Nanobody substitutions against a CPCC family cysteine-rich protein

The target was a CPCC family cysteine-rich protein from Bacillales, possibly a single domain of it.

Target sequence: MQREKCPCCGFPTLDERGGYDICELCNWEDDGQDDLYADEVWGGPNGDYSLTEARRNFNKHLIMYRDNINILSQTDKKLKPKRS

Starting nanobody, numbered sequentially rather than by an antibody scheme: QVQLQESGGGLVQAGGSLRLSCAVSGSISNIYANGWYRQAPGKQREFVASILKSGRTFYRDSVKGRFTISRDNAKNTVYLQMNSLKPEDTAVYYCNALERDEYNRKDLGLYWGQGTQVTVSS

Predicted starting complex, target first:
């Protein structure tokens, strides 16, 4: 059985497209967004992220989210990015 | 707090092999994923490979079949075996670790190593 590709990271981590599966690699919750609407923010489970921004974030650091303060956690000890 | 240190980089002829190591230390119990990224001069950093706590692995298409990511849990070390190296693989390679709360998937920590240089000559 072949899994479907996550639209954010491109890897076969979803059981079906548009089924609100959460990608185990990049954390995208698949609401059915695709290339045609990738620049739009649909809201819902992915909050204020567009697919375009989520893809850019995965290419930089393994997860769809911005790398510091846009995660829901209130404590900064879990979210401190390393200085480069 | 999680610390990562890469090693194993160097200069190698095209067609050769290198094994990169990423030693992981500190509070490692919640690490969900480890990955390797690379950045060549003047280019954006790019995904190379990842291994999840489950053992599932993922590879950039251009390295699939040539690179193998693995993890030794007893040594808390992640490896990248790089075979059939090409000049276009020349880059600084960075390992990272993703810490995730089991019950709150948005409670995340992302940690990076300092990088190790890989240079592939023709």
């Amino acid at each position: 059985m072949q899994r479907e590709k996550c639209p954010c990271c491109g890897f076969p981590t979803l059981d079906e497209r548009g089924g609100y599966d959460i990608c185990e690699l990049c954390n995208w919750e698949d609401d059915g967004q695709d290339d045609l609407y990738a620049d739009e923010v649909w809201g819902g489970p992915n909050g204020d992220y567009s697919l375009t921004e989520a893809r850019r974030n995965f290419n930089k650091h393994l997860i769809m989210y911005r790398d510091n303060i846009n995660i829901l956690s209130q404590t900064d000890k879990k979210l401190k990015p390393k200085r480069s | 707090q999680v610390q990562l240190q890469e090693s194993g980089g160097g200069l190698v002829q095209a067609g050769g092999s290198l094994r990169l190591s990423c030693a992981v230390s500190g509070s490692i119990s919640n690490i969900y994923a480890n990955g390797w990224y690379r950045q060549a001069p003047g280019k954006q950093r790019e995904f190379v490979a990842s291994i999840l706590k489950s053992g599932r692995t993922f590879y950039r298409d251009s390295v699939k079949g040539r690179f193998t990511i693995s993890r030794d849990n007893a040594k808390n070390t992640v490896y990248l075996q790089m075979n059939s190296l090409k000049p276009e693989d020349t880059a600084v390679y960075y390992c990272n670790a993703l810490e995730r709360d089991e019950y709150n998937r948005k409670d995340l920590g992302l940690y990076w190593g300092q990088g190790t240089q890989v240079t592939v000559s023709s």

Nobody measured binding here, so every structure and outcome below is a computed prediction.

Introducing S50G/L52N gave much looser predicted binding than the starting design. In CDR2, Leu52 had rested against target Glu24 and Leu25, while Ser50 grazed target Leu25 and Leu62. The variant could not be placed with confidence. Losing a nonpolar partner for Leu25 was a plausible cause, though glycine may also have loosened the strand. The starting sequence remained the working design.

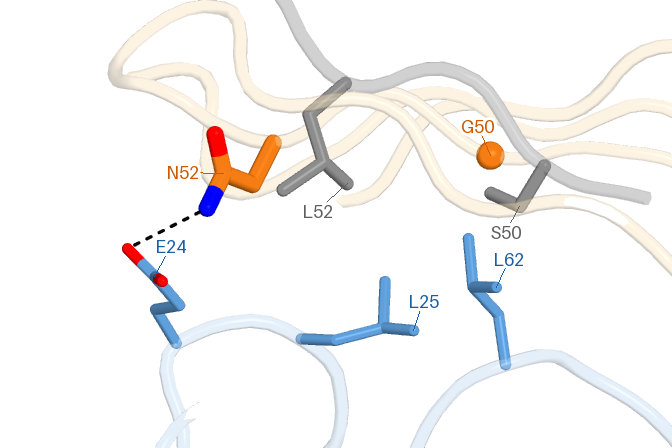
S50G/L52N beside target Glu24, Leu25 and Leu62, with old side chains gray, new ones orange and target residues blue. In every panel, a dashed line is a polar contact in that particular model; the text follows the consensus of the predictions, so the two can differ.

With R105V/D107Y, predicted binding improved over the working design. In CDR3, Asp107 had lacked a steady partner, whereas Tyr107 hydrogen-bonded to target Asn27 and packed against Ile63, Tyr65, Ile71 and Thr75. The pose shifted, and position 105 traded target Ile22 and Asn27 for Leu79. An aromatic ring probably suited this largely nonpolar patch better than a carboxylate, although neither substitution was tried alone. Both were kept.

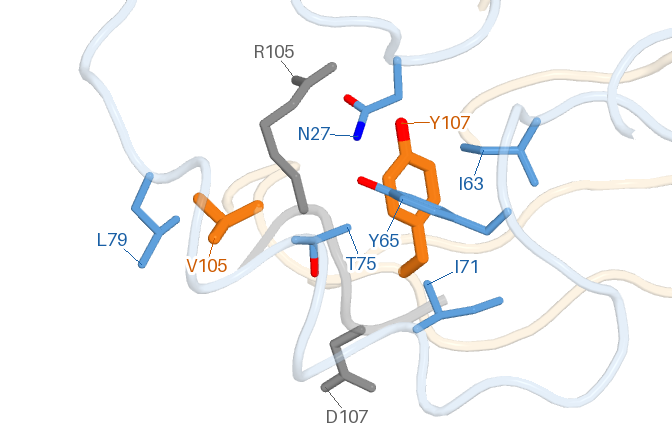
R105V/D107Y near target Asn27, Ile63, Tyr65 and Leu79, with the old binder laid onto the new pose.

Scoring R56K/L98S/L108F suggested far poorer predicted binding. Arg56 in CDR2 had hydrogen-bonded to the backbone of target Pro12 and formed a salt bridge with Glu24, while the CDR3 leucines made only light contacts. No reliable pose emerged. Lysine keeps the charge but lacks arginine's hydrogen-bonding geometry, which may have mattered alongside the reshaped CDR3.

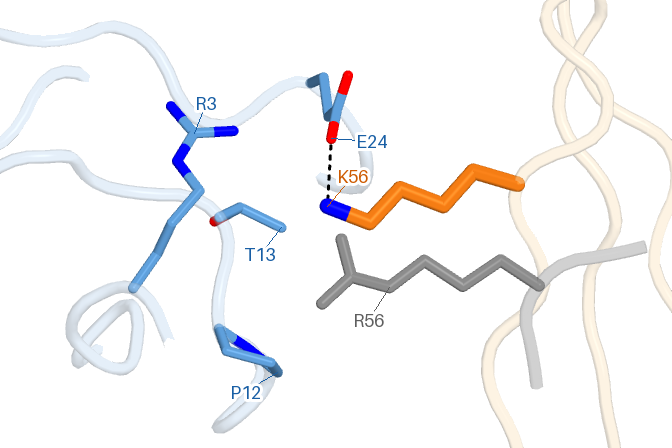
R56K with target Arg3, Pro12, Thr13 and Glu24.

The model said F58L/N96Q/Y107R greatly weakened the interface. Binder Phe58 in CDR2 had covered target Phe11, Thr13 and Leu25, and Asn96 in CDR3 had touched target Leu62. The variant found no convincing placement, perhaps because positions 58 and 107 both lost rings that had faced nonpolar surfaces.

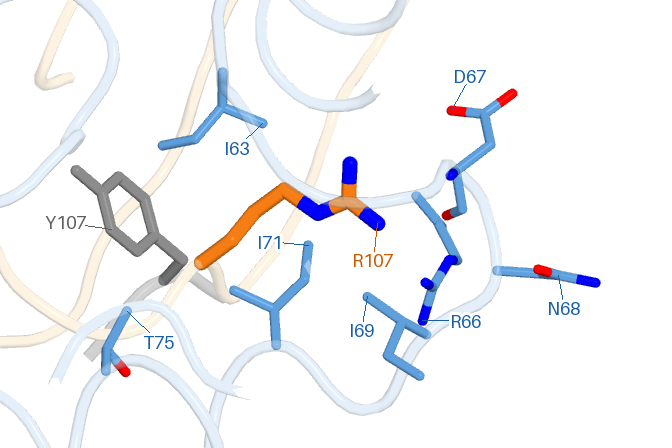
Y107R near target Ile63, Ile71 and Thr75, with the variant laid onto the earlier pose.

If Y32K/R56T were made, the prediction went, binding would be severely compromised. Tyr32 in CDR1 had hydrogen-bonded to the backbone of target Glu24, whose side chain paired with binder Arg56. Replacing both left the pose uncertain, and threonine was probably too short to reach arginine's partners.

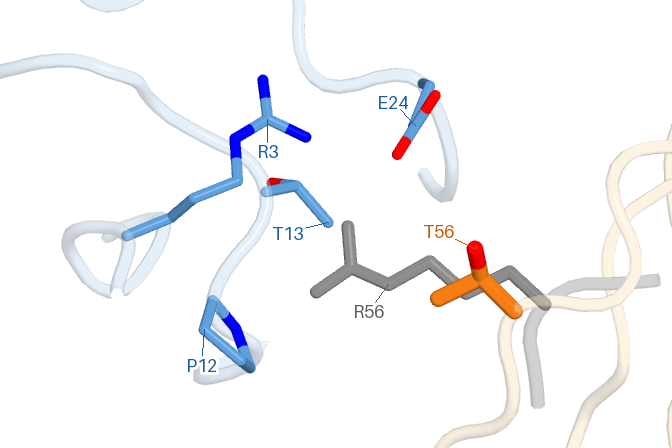
R56T with target Arg3, Pro12, Thr13 and Glu24.

Introducing N96I/N104Y gave tighter predicted binding. At the base of CDR3, Ile96 kept the contact with target Leu62 and added His61. Tyr104 only brushed target Lys77, where asparagine had made no steady contact. Better nonpolar packing at 96 seemed the likelier explanation, but the substitutions came together, and both joined the working design.

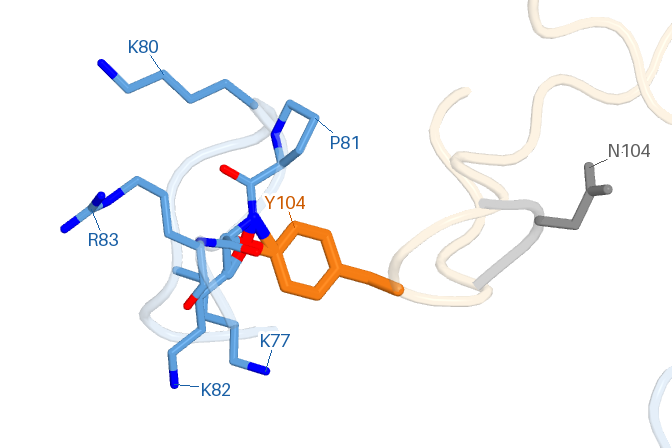
N104Y near target Lys77, Lys80 and Lys82, with the old binder laid onto the new pose.

With Y32N/L108V/G109K, modelled binding improved over the working design. Leu108 in CDR3 had just skimmed target Leu72. In a shifted pose, Val108 packed against target Asn27 and Ile63 and made a backbone-to-backbone hydrogen bond with Asn70, perhaps helped by valine's preference for an extended chain. Lys109 lightly touched target Ile71. Asn32 lost the bond to the target Glu24 backbone, but binder Arg100 gained one, and Arg56 gave up its salt bridge. All three substitutions were carried forward.

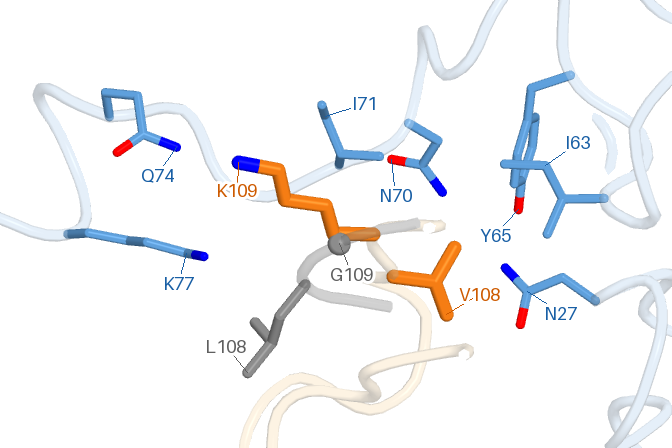
L108V/G109K near target Asn27, Ile63, Asn70 and Ile71, with the old binder laid onto the new pose.

Scoring A33S/R56A suggested poorer predicted binding. Alanine removed a positive charge near target Arg3, but also the hydrogen bond to the Pro12 backbone, so any relief from repulsion apparently fell short. Ser33 in CDR1 made only a glancing contact with target Leu62, while binder Leu98 and Val108 lost packing.

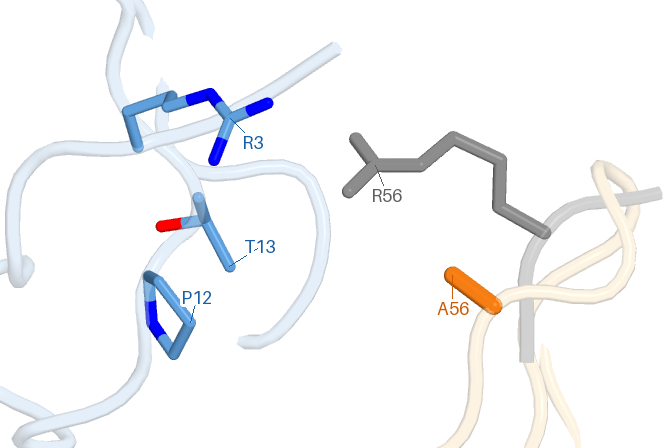
R56A with target Arg3, Pro12 and Thr13.

The model said N32Y/Y107S weakened the interface. Tyr107, which by then lay against target Leu72, became a serine that scarcely reached Ile69. The pose moved, and the restored binder Tyr32 failed to recover its bond to target Glu24, while binder Arg100 lost its own. Serine probably offered too little surface to replace the ring.

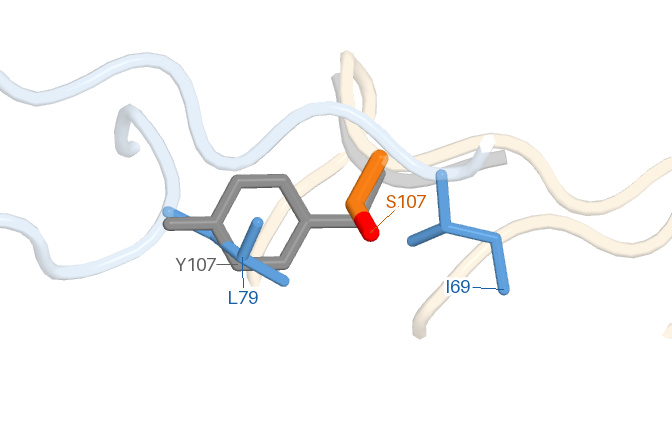
Y107S near target Ile69 and Leu79, with the old binder laid onto the new pose.

If Y103E/K109R were made, binding would be expected to suffer. In CDR3, Glu103 gained a faint contact with target Lys82, and Arg109 lost the one with Ile71. Binder Val108 left target Asn27, yet binder Asp101 gained a salt bridge to target Lys77. These mixed contacts did not explain the decline.

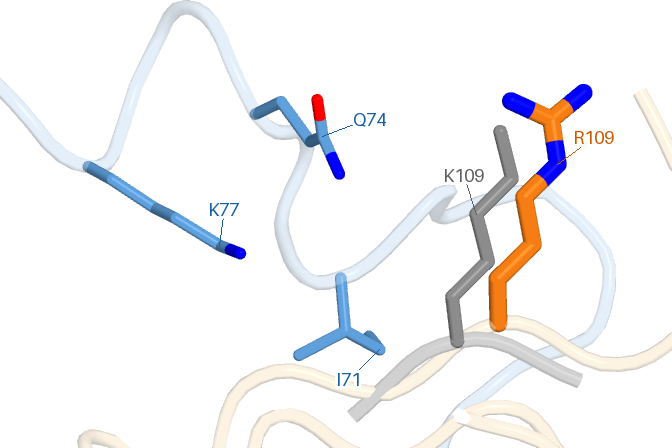
K109R with target Ile71, Gln74 and Lys77.

Introducing K106R/K109G gave looser predicted binding. Lys106 in CDR3 had packed against target Ile22, formed a salt bridge with Glu29 and hydrogen-bonded to the Pro45 backbone, while its own backbone bonded to Asn27 and Asn70. In a shifted pose, arginine kept only Pro45 and added Tyr65, and Gly109 had no steady partner. The bulkier arginine tip may have fitted poorly despite its matching charge.

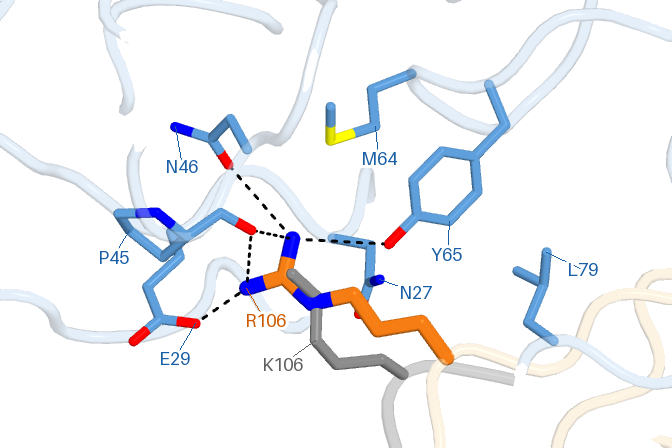
K106R with target Asn27, Glu29, Pro45 and Tyr65.

With L98F/L110N, predicted binding deteriorated sharply versus the working design. Both CDR3 leucines had leaned on target Leu62, and Leu110 also on His61. No dependable pose remained. A larger ring at 98 may have crowded this patch, while an amide at 110 would offer it less nonpolar surface.

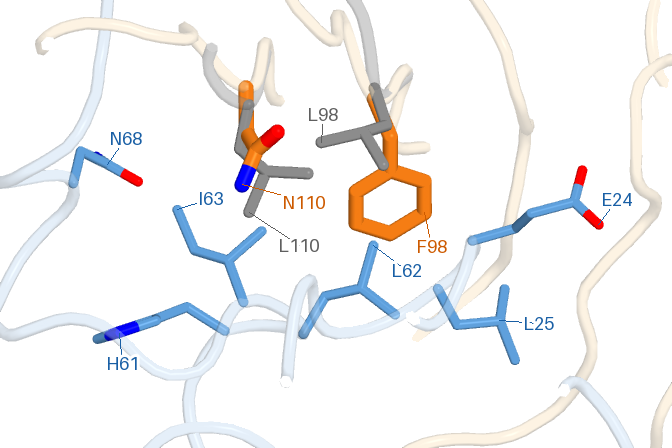
L98F/L110N near target His61, Leu62 and Ile63, with the variant laid onto the earlier pose.

Scoring N34T/I96N/E102D suggested poorer predicted binding. Binder positions 34 and 102 had no steady target contact before or after, whereas returning 96 to asparagine reduced its packing against target Leu62 to a graze. That supported a preference for isoleucine without isolating it.

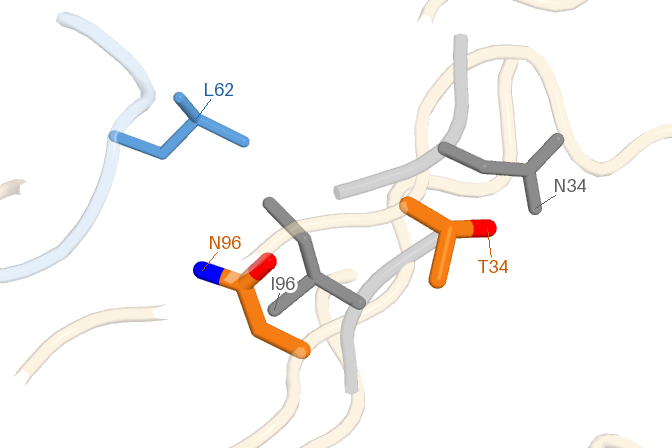
N34T/I96N beside target Leu62.

The model said N30S/A33S/I96N weakened the interface drastically. Asn96 again only skimmed target Leu62, as did Ser33, while position 30 in CDR1 stayed out of contact. Binder Phe58, Leu98 and Lys106 also lost contacts with target Pro12, Leu62 and Asn27, respectively. This wider loosening might explain the larger drop.

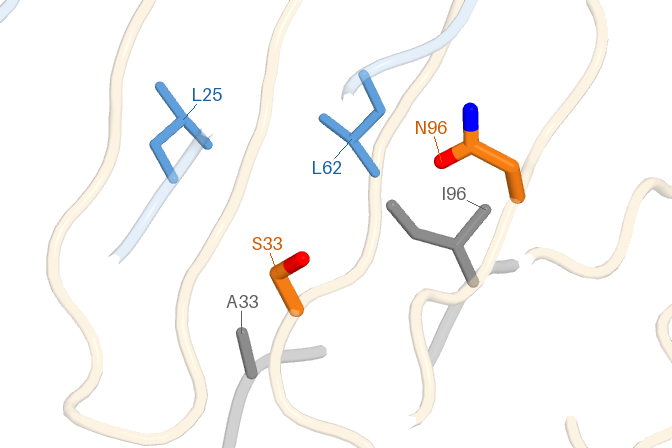
A33S/I96N beside target Leu25 and Leu62.

If R56N/F58L/Y107D were made, binding would be expected to fall steeply. Binder Phe58 had spanned target Phe11, Pro12, Thr13 and Leu25, but leucine held only Phe11, and Asn56 lost the bond to Pro12. Asp107 still met target Leu72, though a carboxylate makes a poor partner for leucine. The visible losses were concentrated in CDR2.

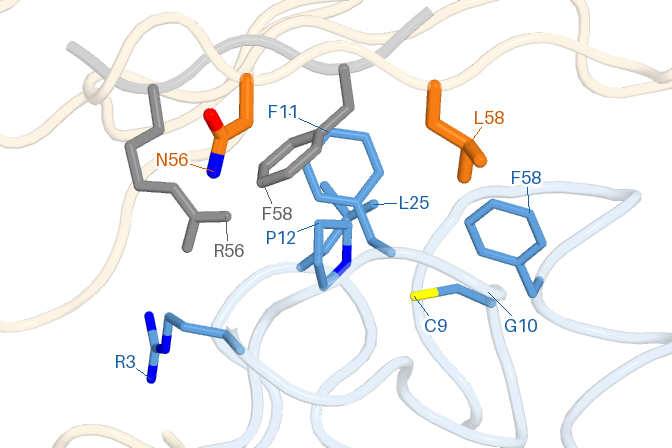
R56N/F58L with target Arg3, Phe11, Pro12 and Leu25.

Introducing E99D/D101E/K106S gave looser predicted binding. CDR3 lost the salt bridges from Asp101 to target Lys80 and from Lys106 to target Glu29, while position 99 remained without a partner. The pose shifted, and Ser106 packed and paired its backbone with target Leu72, which apparently did not compensate.

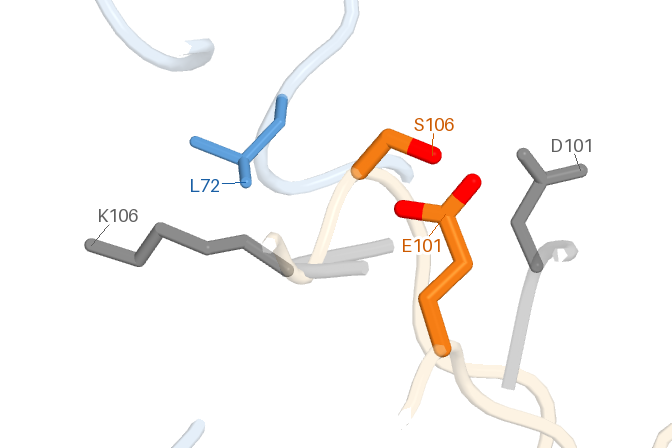
D101E/K106S with target Leu72, the old binder laid onto the new pose.

With F58N/Y111D, computed binding deteriorated greatly versus the working design. Binder Asn58 kept target Phe11 but lost Pro12, Thr13 and Leu25, just as leucine had. Position 111 in CDR3 had no steady contact either way, so the missing ring at 58 was the likelier cause, although an indirect effect of Asp111 remained possible.

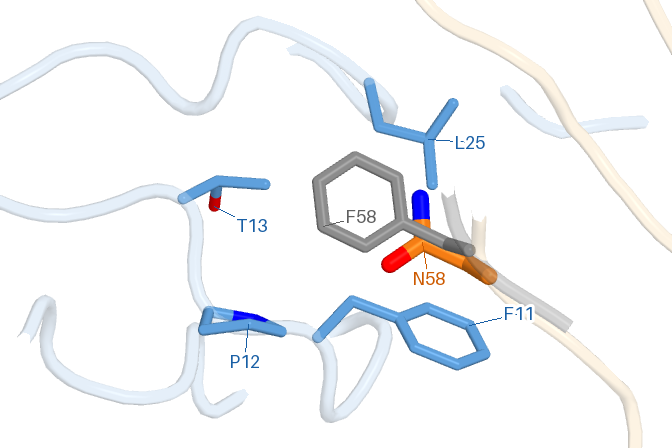
F58N with target Phe11, Pro12, Thr13 and Leu25.

Scoring F58A/Y104R/L110Y suggested far poorer predicted binding. Alanine removed the CDR2 ring, Arg104 added positive charge where tyrosine had brushed target Lys80, and Tyr110 added bulk where leucine had fitted against target His61 and Leu62. With no trustworthy pose, their contributions could not be separated.

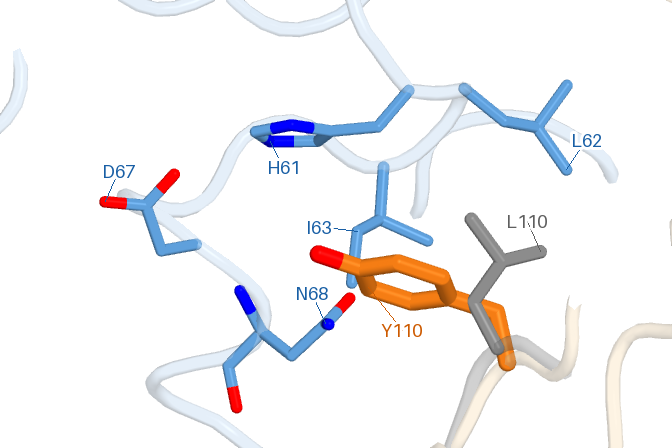
L110Y near target His61, Leu62 and Ile63, with the variant laid onto the earlier pose.

The model said D101S/V105S/V108L weakened the interface. In CDR3, Ser101 lost the salt bridge to target Lys80, and Ser105 lost light contacts with Ile22 and Asn27. Leu108 exchanged target Ile63 for Tyr65 and moved its backbone bond from Asn70 to Ile69. Binder Arg100 and Lys106 also lost contacts as the pose shifted, suggesting that the loop had slipped into a less favorable position.

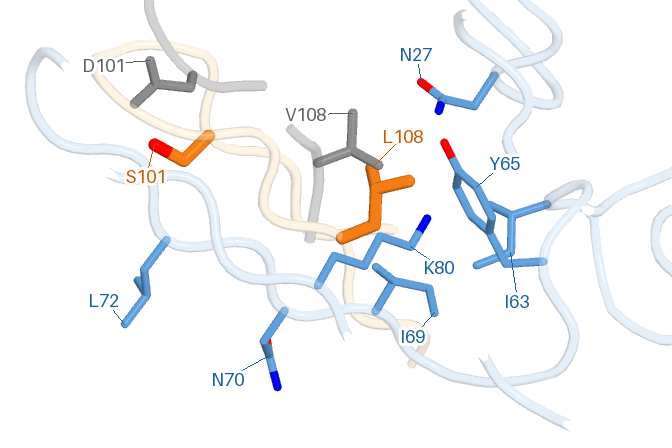
D101S/V108L with target Asn27, Ile63, Tyr65, Ile69, Asn70 and Lys80.

The best design overall carried Y32N/N96I/N104Y/R105V/D107Y/L108V/G109K. It was predicted to bind far better than the start, with a confidently modelled interface.

Final sequence: QVQLQESGGGLVQAGGSLRLSCAVSGSISNINANGWYRQAPGKQREFVASILKSGRTFYRDSVKGRFTISRDNAKNTVYLQMNSLKPEDTAVYYCIALERDEYYVKYVKLYWGQGTQVTVSS

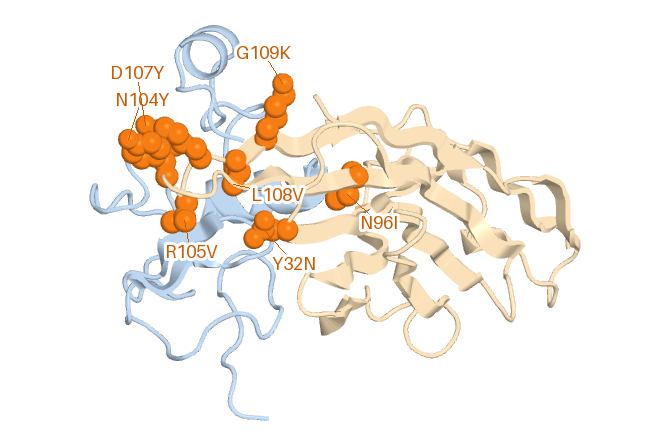
The whole final complex, with the target pale blue, the binder pale orange and side chains that differ from the start as orange spheres.

The predictions favored nonpolar cover around target His61 and Leu62, supplied by binder Ile96, Leu98 and Leu110 alongside the unchanged framework residues Tyr37, Phe47 and Trp112. In CDR2 they favored Leu52 against target Leu25, an aromatic ring at 58 across target Phe11 to Thr13, and Arg56 reaching the target Pro12 backbone. Further along CDR3, they favored Asp101 and Lys106 opposite target Lys80 and Glu29, tyrosine at 107, and a compact valine at 108 beside target Asn27 and Ile63.

Because substitutions always came in groups, these preferences remained inferences. On that basis, the predictions argued against shrinking binder Phe58, replacing Tyr107 with a small or charged residue, and putting polar side chains at 52, 96, 98 or 110 or bulky rings at 98 or 110. Even variants that preserved the charge at 56, 101, 106 or 109 fared worse, which suggested that reach and shape mattered as well as charge.